Mutating a nanobody against a bacterial GIY-YIG domain protein

The starting design is a nanobody that lies across the C-terminal helical region of a bacterial GIY-YIG domain-containing protein, with CDR3 reaching over to a neighboring strand and loop. All structures and binding outcomes here are computed, and none comes from an experiment.

Target: MFYIYVLESLKNDSLYIGWTTDLKKRLQEHNQGLNLSTKRHKPWKLIYYEACLNKKDAARREKWLKSTHGWRMFKARIREYVHEKSKDLNRNSTTG

Starting nanobody: QVQLVESVGGLVQPGDSLRLSCAASGPALSIDITAWFRQVPGKEREFVSHILWDGRTRYADSVEGRFTISRDSAKRTVYLQMNTLAPEDTAAYYCAARYGYLDSDGLLKYKWSWGQGTLVTVSS

Predicted complex (target, then binder):
């Protein structure tokens, strides 16, 4: 089984998109600081995953999610989660 | 980096309408929020309206019912239709956008960009 996953930084809301065969182990590695790209933004929260049976399908899906169209479609897929996170941005974008 | 360009404002009479536009250019994975703010000289910048990536909108109480924010995604442009303008609406109007981009390490990050501002004057 191949997992395509999205992590959100609890530190600064940065997102990381990846794929793996072992989702629990990969999340632990990110939170242990074993990935150079993500260690500065730990701790990480898993907010979404998909699973499929073929490695090439997983790799293509990850790449698509990093595209403009794929990311727009993904945000629509989890729109209520994204909307709840946007409430803090509304307070921060208001002066007065 | 995303750049925002506001339309030319104007001088209008009370009760008139005016439509502002904000066109975005440059690389972005997504634009999550586009907002209008306004500032009267000597006062703090205040929120006017925003539109989210999913189409949801919000308005300041002072403009609700008179102003309408909308988006043309094909043109990457957001509009502010201002109806029933009053002298109290006289201000510099700024558009701002929060956009996502993918950095060299593959992280998705967010940044705000601001337009230069455009003056709207409603004569008393």
């Amino acid at each position: 089984m191949f997992y395509i996953y999205v992590l959100e930084s609890l530190k600064n809301d940065s997102l990381y998109i990846g794929w793996t065969t072992d989702l629990k182990k990969r999340l632990q590695e990110h939170n242990q600081g074993l990935n150079l790209s993500t260690k500065r933004h730990k701790p990480w929260k898993l907010i979404y995953y998909e699973a499929c049976l073929n490695k090439k399908d997983a790799a293509r899906r990850e790449k698509w999610l990093k595209s403009t169209h794929g990311w727009r479609m993904f945000k629509a897929r989890i729109r209520e989660y994204v909307h709840e996170k946007s409430k803090d941005l509304n307070r921060n974008s208001t002066t007065g | 980096q995303v750049q925002l360009v506001e339309s030319v404002g104007g001088l209008v009479q009370p009760g008139d309408s005016l439509r502002l536009s904000c066109a975005a250019s440059g690389p972005a994975l997504s634009i999550d929020i586009t907002a209008w703010f306004r500032q009267v000289p000597g006062k703090e910048r205040e929120f006017v309206s925003h539109i989210l990536w999913d189409g949801r909108t919000r308005y300041a109480d002072s403009v609700e019912g008179r102003f309408t924010i909308s988006r043309d995604s094909a043109k990457r442009t957001v509009y502010l239709q201002m109806n029933t303008l009053a002298p109290e609406d006289t201000a510099a109007y700024y558009c701002a956008a929060r956009y996502g981009y993918l950095d060299s390490d593959g992280l998705l990050k967010y940044k705000w960009s601001w337009g230069q501002g455009t003056l709207v004057t409603v004569s008393s």

Numbering runs sequentially along each chain and follows no antibody scheme. In CDR1, D32 forms a salt bridge with target K75. In CDR2, W53 rests on target K75, A76, R79 and V82, with R56 nearby at target E80 and H83. In CDR3, L108 pairs its backbone with target L15, and D105 makes a salt bridge to target R40. Each round mutates the baseline, meaning the best nanobody so far, and is judged against it.

In the first round, the CDR3 mutations G106R and L108E are predicted to compromise affinity. G106 only grazes target K66, while L108 adds contacts with target L15 and W71 to its backbone hydrogen bond. The variant has no reliable pose. A carboxylate probably suits that hydrophobic patch poorly, but replacing a flexible glycine could also matter.

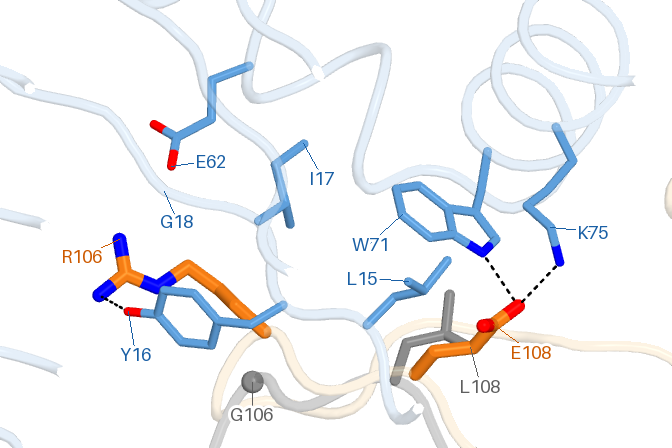
G106R and L108E near target L15, W71 and K75, with old side chains in gray, new ones in orange and target residues in blue. Throughout, dashed lines are the polar contacts of just the one model drawn; the description keeps to bonds found in a majority of the models.

Against the baseline, R98E with L107E, also in CDR3, is expected to lose on binding. R98 lies against target L89, and L107 against target Y16 and H41. With the glutamates, the nanobody cannot be placed confidently. Both put negative charge beside largely nonpolar or aromatic partners, so either could be responsible.

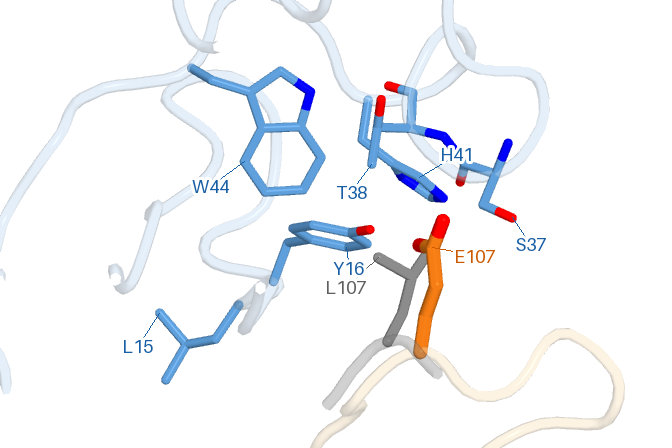
L107E near target Y16, H41 and W44, with the variant laid onto the earlier pose.

The R98Y and L107F variant shows essentially unchanged predicted binding. Y98 takes over the contact with target L89, and F107 spreads across target Y16, S37, T38, H41 and W44. Aromatic rings seem tolerated here, but the broader contact brings no net gain, and the baseline stays.

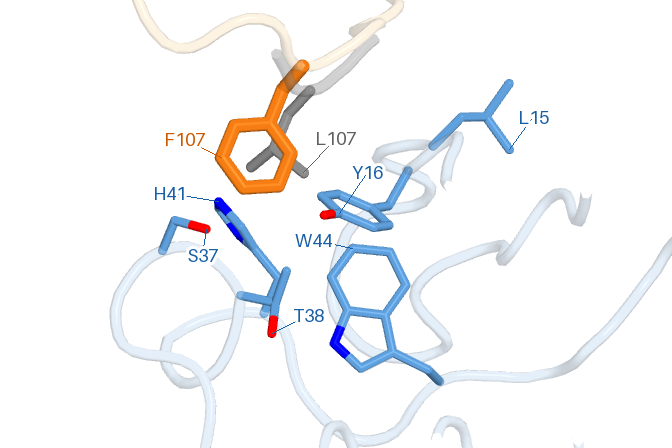
L107F among target Y16, S37, T38, H41 and W44.

Next comes R56Y in CDR2, and the computed outcome is an improvement. The arginine makes a salt bridge with target E80 and a hydrogen bond to target H83, but sits close to the positive charge of target R79. Tyrosine simply leans on that histidine, and binder D54 picks up a hydrogen bond to it. Relief of the repulsion may outweigh the lost salt bridges, here and between binder D105 and target R40. R56Y is carried forward.

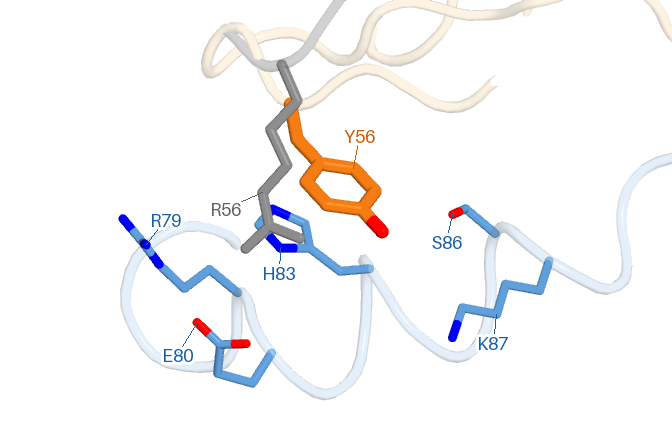
R56Y beside target R79, E80 and H83.

The calculations indicate that D32A in CDR1 strongly disfavors complex formation. Alanine cannot make the aspartate's salt bridge to target K75, and no dependable pose remains. As this is a lone mutation, it suggests that the charge pair anchors the nanobody.

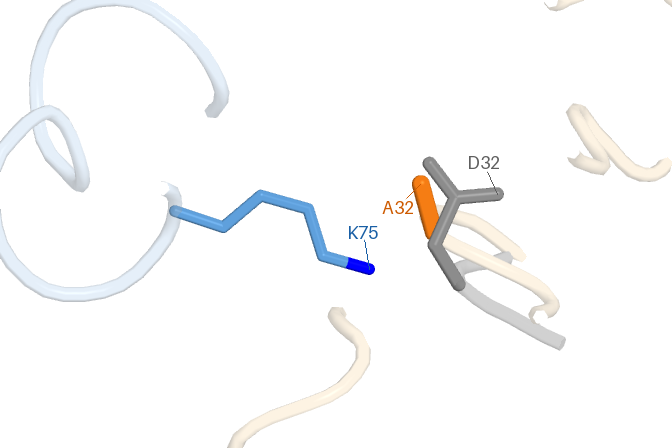
D32A opposite target K75.

Together, W53S in CDR2 and K109S in CDR3 are expected to compromise affinity severely. W53 covers target K75 and V82, whereas K109 only brushes target S14 and H41. The variant's placement is uncertain. Losing the large indole surface is the likelier cause, though the pair does not separate the two effects.

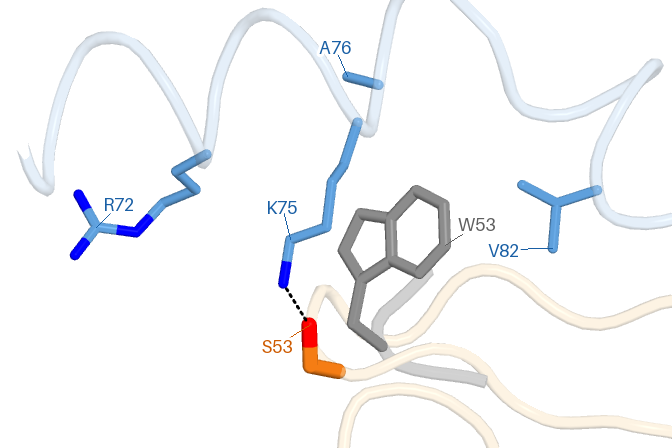
W53S facing target K75, A76 and V82.

Against the baseline, the CDR2 pair L52A and Y56V is predicted to bind less well. L52 touches target H83 and S86, and Y56 also touches that histidine. No convincing pose emerges with the smaller side chains, which plausibly leave this part of the helix poorly covered.

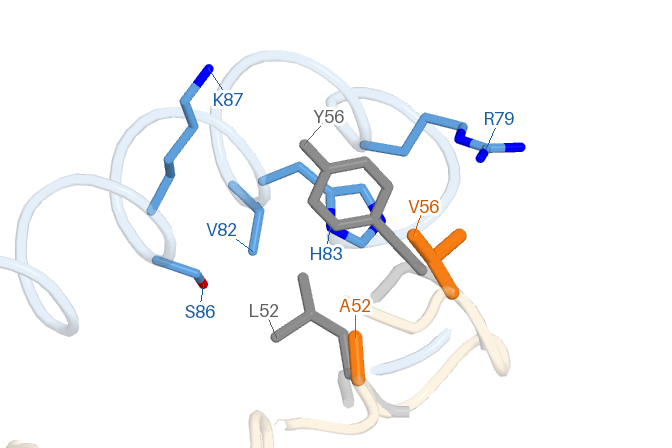
L52A and Y56V near target R79, H83 and S86.

The H50F and R58T variant, again in CDR2, shows reduced binding in the model. F50 keeps the histidine's contacts with target S86 and L89. R58 hydrogen-bonds to the backbone of target S86 and lies along target K87, but the short threonine only just reaches target N90. That lost reach may explain the decline, despite new contacts from CDR1.

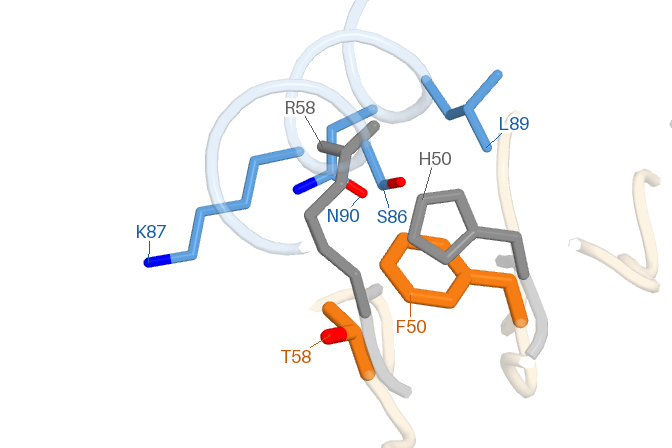
H50F and R58T near target S86, K87, L89 and N90.

The next round makes L29E in CDR1 and R98Y in CDR3, and the predicted outcome is a large improvement. L29 has a backbone hydrogen bond to target R72, while E29 hardly meets the target, skimming T68. R98 only grazes target L89, but Y98 hydrogen-bonds to target D13 and lies against both D13 and K85. Its ring and hydroxyl suit a site that offers a lysine's aliphatic stem beside a carboxylate.

The pose also shifts. Binder I33 now meets target V82 and K85, framework F37 meets target S86, and binder R58 bridges to target E80 and E84. The tyrosine looks the more direct contributor, but it did not find this site when paired with L107F, so neither mutation can take sole credit. Both join the baseline.

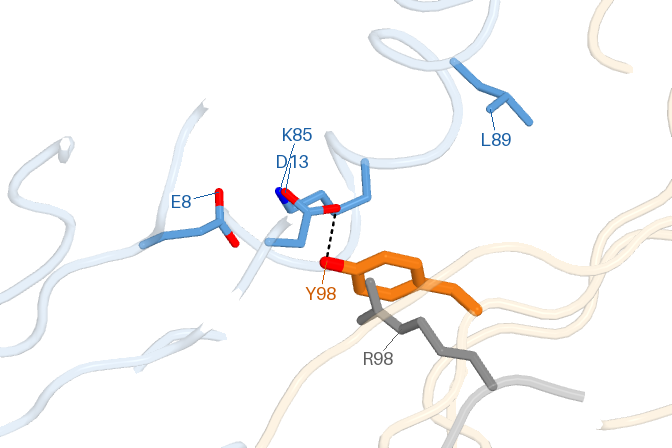
R98Y among target E8, D13, K85 and L89.

The calculations indicate that W53L strongly disfavors the complex. In this pose the CDR2 tryptophan spans target K75, A76, R79 and V82, and with leucine there is no trustworthy pose. Hydrophobicity alone is apparently not enough, and the site seems to need the broad, flat ring.

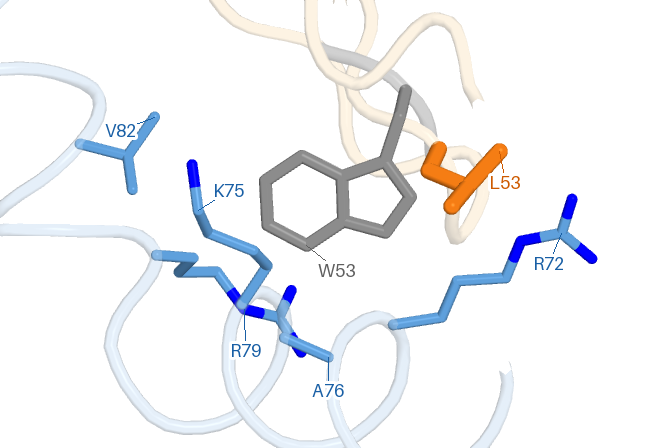
W53L facing target K75, A76, R79 and V82.

The mutations D32E in CDR1 and L108I in CDR3 are predicted to cut affinity sharply. E32 retains the salt bridge to target K75. I108 keeps the backbone bond to target L15 but loses the leucine's side-chain contacts with target L15 and W71. Meanwhile binder D105 and L107 gain contacts with target H41. These modest changes do not readily explain so large a drop.

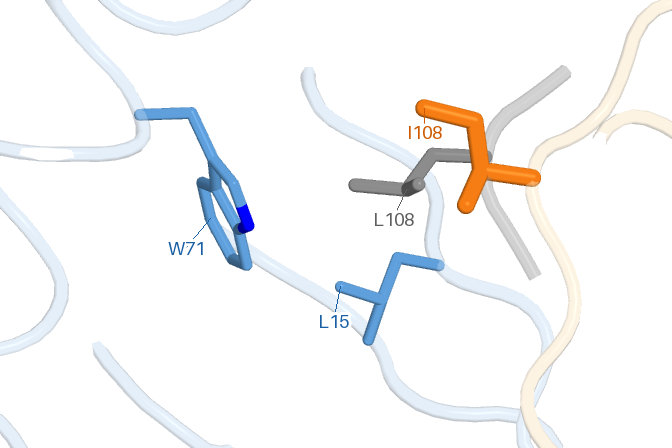
L108I beside target L15 and W71.

Against the baseline, Y98E with W112Y in CDR3 is expected to lose by a wide margin. Y98 engages target D13 and K85, and W112 covers target K85, S86 and L89. The variant cannot be positioned with confidence. Glutamate would face the like charge of target D13, and tyrosine offers the helix less surface than tryptophan, so both are plausible liabilities.

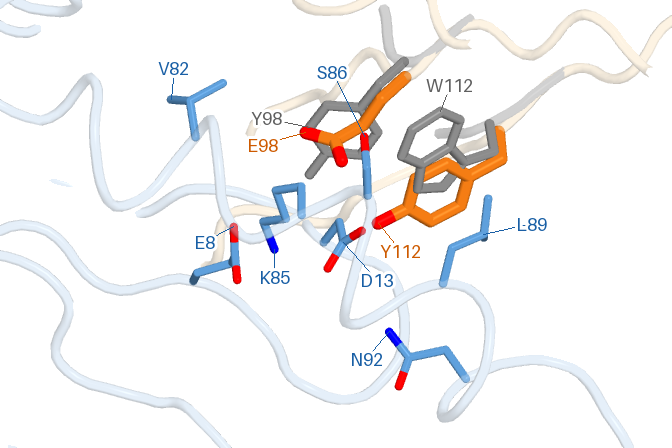
Y98E and W112Y near target D13, K85, S86 and L89, with the variant laid onto the earlier pose.

The variant with R58K in CDR2 and L107I in CDR3 shows greatly reduced predicted binding. R58 bridges target E80 and E84 and rests on target H83, whereas K58 ends up near the like charge of target R91. I107 settles against target Y16, T38 and H41, improving on the leucine's glancing contacts. But the pose shifts, and binder I33 and F37 lose the helix contacts they had gained.

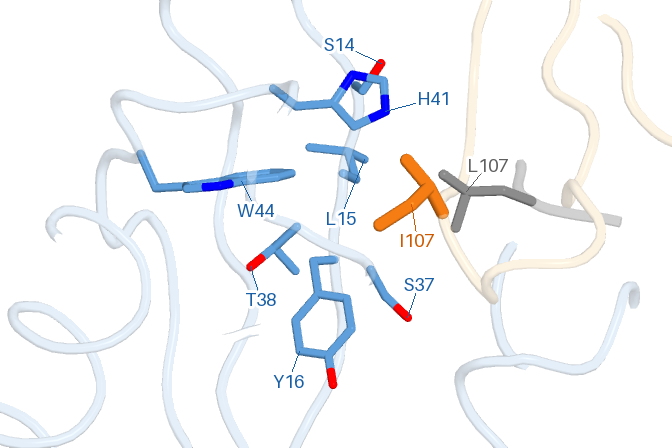
L107I near target Y16, T38 and H41.

With H50Y and R58N in CDR2, the computed outcome is a steep decline. H50 hydrogen-bonds to target H83 and S86, while Y50 sits farther along, touching target S86 and L89 and bonding to the backbone of target K87. N58 has a hydrogen bond to target N90 in place of the arginine's salt bridges. The nanobody slides along the helix, perhaps because neutral asparagine cannot hold the acidic pair or because tyrosine is too bulky.

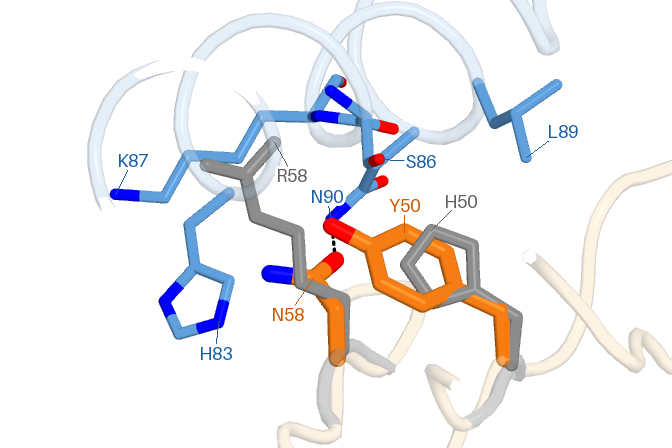
H50Y and R58N near target H83, S86, K87 and N90, with the old binder laid onto the new pose.

The calculations indicate that L52F in CDR2 weighs heavily against complex formation. Leucine fits against target R79 and H83, and phenylalanine yields no credible pose. The larger, rigid ring probably crowds the helix.

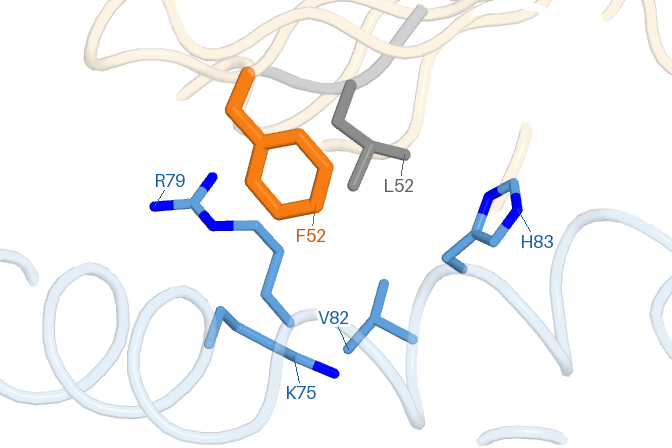
L52F near target R79 and H83.

The reversions Y56R in CDR2 and Y98R in CDR3 are expected to cost a great deal of affinity. Y56 lies against target R79, and arginine restores the repulsion there along with its bonds to target E80 and H83. R98 gives up target D13 and K85 for L89, and the pose shifts. Binder E29 is still present, so it evidently cannot sustain the gain without the tyrosines.

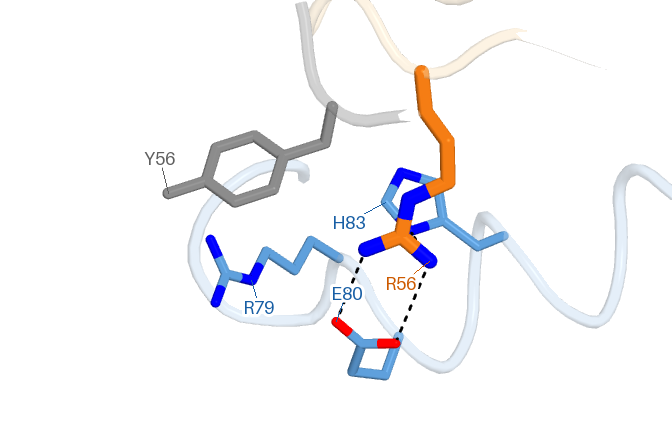
Y56R beside target R79, E80 and H83.

Against the baseline, R58K alone is predicted to lose heavily. This CDR2 mutation keeps the positive charge facing target E80 and E84, yet gives no well-defined pose. Arginine's wide guanidinium can probably engage both carboxylates in a way lysine cannot. This mutation could by itself account for the earlier decline with L107I.

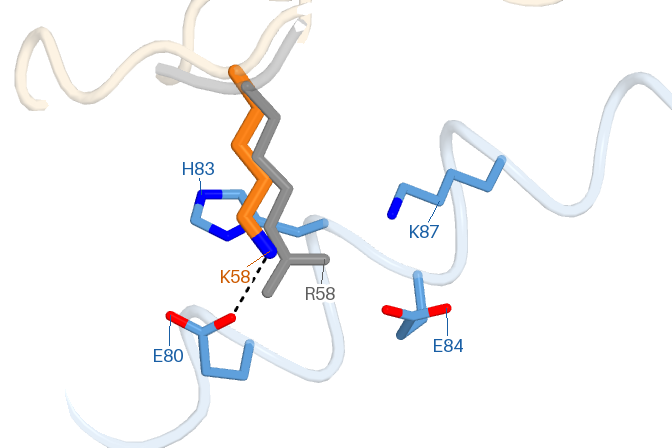
R58K near target E80, H83 and E84.

The CDR3 variant with L108I and K109R shows improved binding in the model. I108 keeps the backbone bond and side-chain contact with target L15, though it loses target W71. K109 touches only target S14, while R109 also reaches target N12 and hydrogen-bonds to its backbone. Binder D105 gains a hydrogen bond to target H41. The arginine's added bond is a plausible source of the gain, although it is not isolated, and both mutations are kept. That isoleucine is tolerated here also casts suspicion on D32E in the earlier pairing.

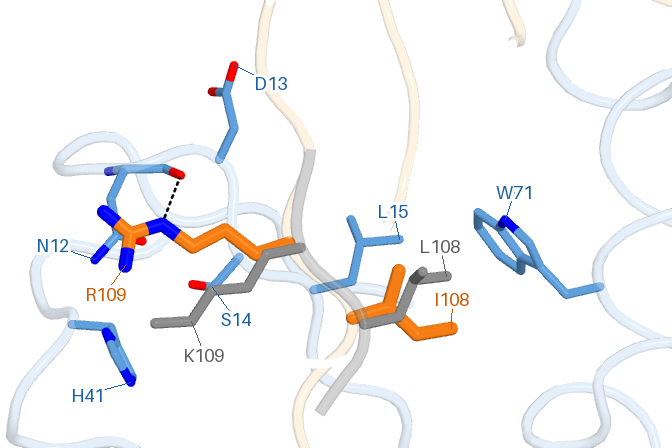
L108I and K109R near target N12, S14, L15 and W71.

The mutation D54G is made in CDR2, and the predicted outcome is a large decline. D54 forms a salt bridge with target R79, whereas glycine makes no lasting contact. The pose shifts, and framework F37 and F47 lose target S86. The charge pair seems to hold the nanobody in register, though glycine may also loosen the loop.

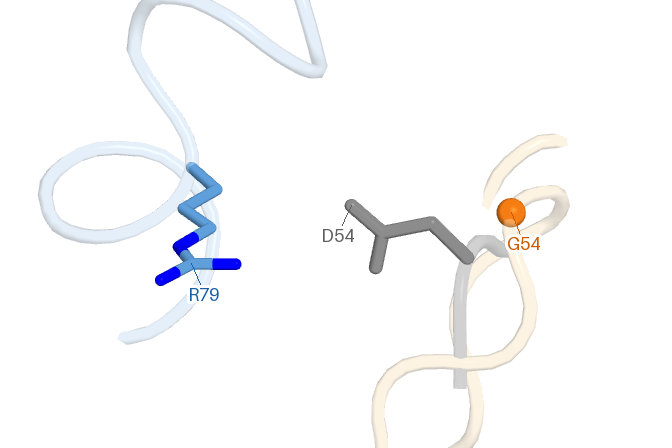
D54G opposite target R79.

The best design overall carries L29E, R56Y, R98Y, L108I and K109R. It has a confidently modelled interface and is predicted to bind far better than the start.

Final nanobody: QVQLVESVGGLVQPGDSLRLSCAASGPAESIDITAWFRQVPGKEREFVSHILWDGYTRYADSVEGRFTISRDSAKRTVYLQMNTLAPEDTAAYYCAAYYGYLDSDGLIRYKWSWGQGTLVTVSS

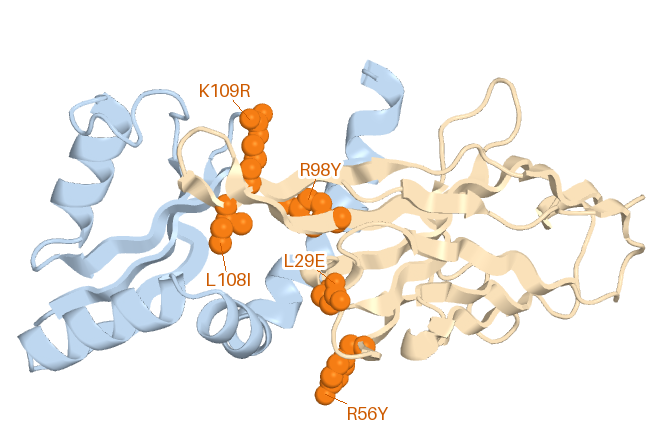
The final complex, with the target in pale blue, the binder in pale orange and side chains that differ from the start as orange spheres.

Along the target's helical face, the predictions favor closely matched charges: aspartate at binder position 32 for target K75, aspartate at 54 for target R79, and arginine at 58 for target E80 and E84. Between these they favor tryptophan at binder 53 over target K75, A76 and V82, leucine at 52 against target R79 and H83, and tyrosine at 56 beside target R79. Binder H50 and W112 also seem worth keeping, for target H83, S86 and L89, though each was changed only in pairs.

At the neighboring strand, the predictions favor tyrosine at binder 98 linking target D13 and K85, an aliphatic residue at 108 with its backbone paired to target L15, and arginine at 109 reaching target N12. They argue against glutamate at binder 98, 107 or 108, again from paired changes only, and against positive charge beside target R79, a smaller side chain at 53 or a phenyl ring at 52. Even a conservative swap deserves caution, since lysine is not predicted to stand in for arginine at 58.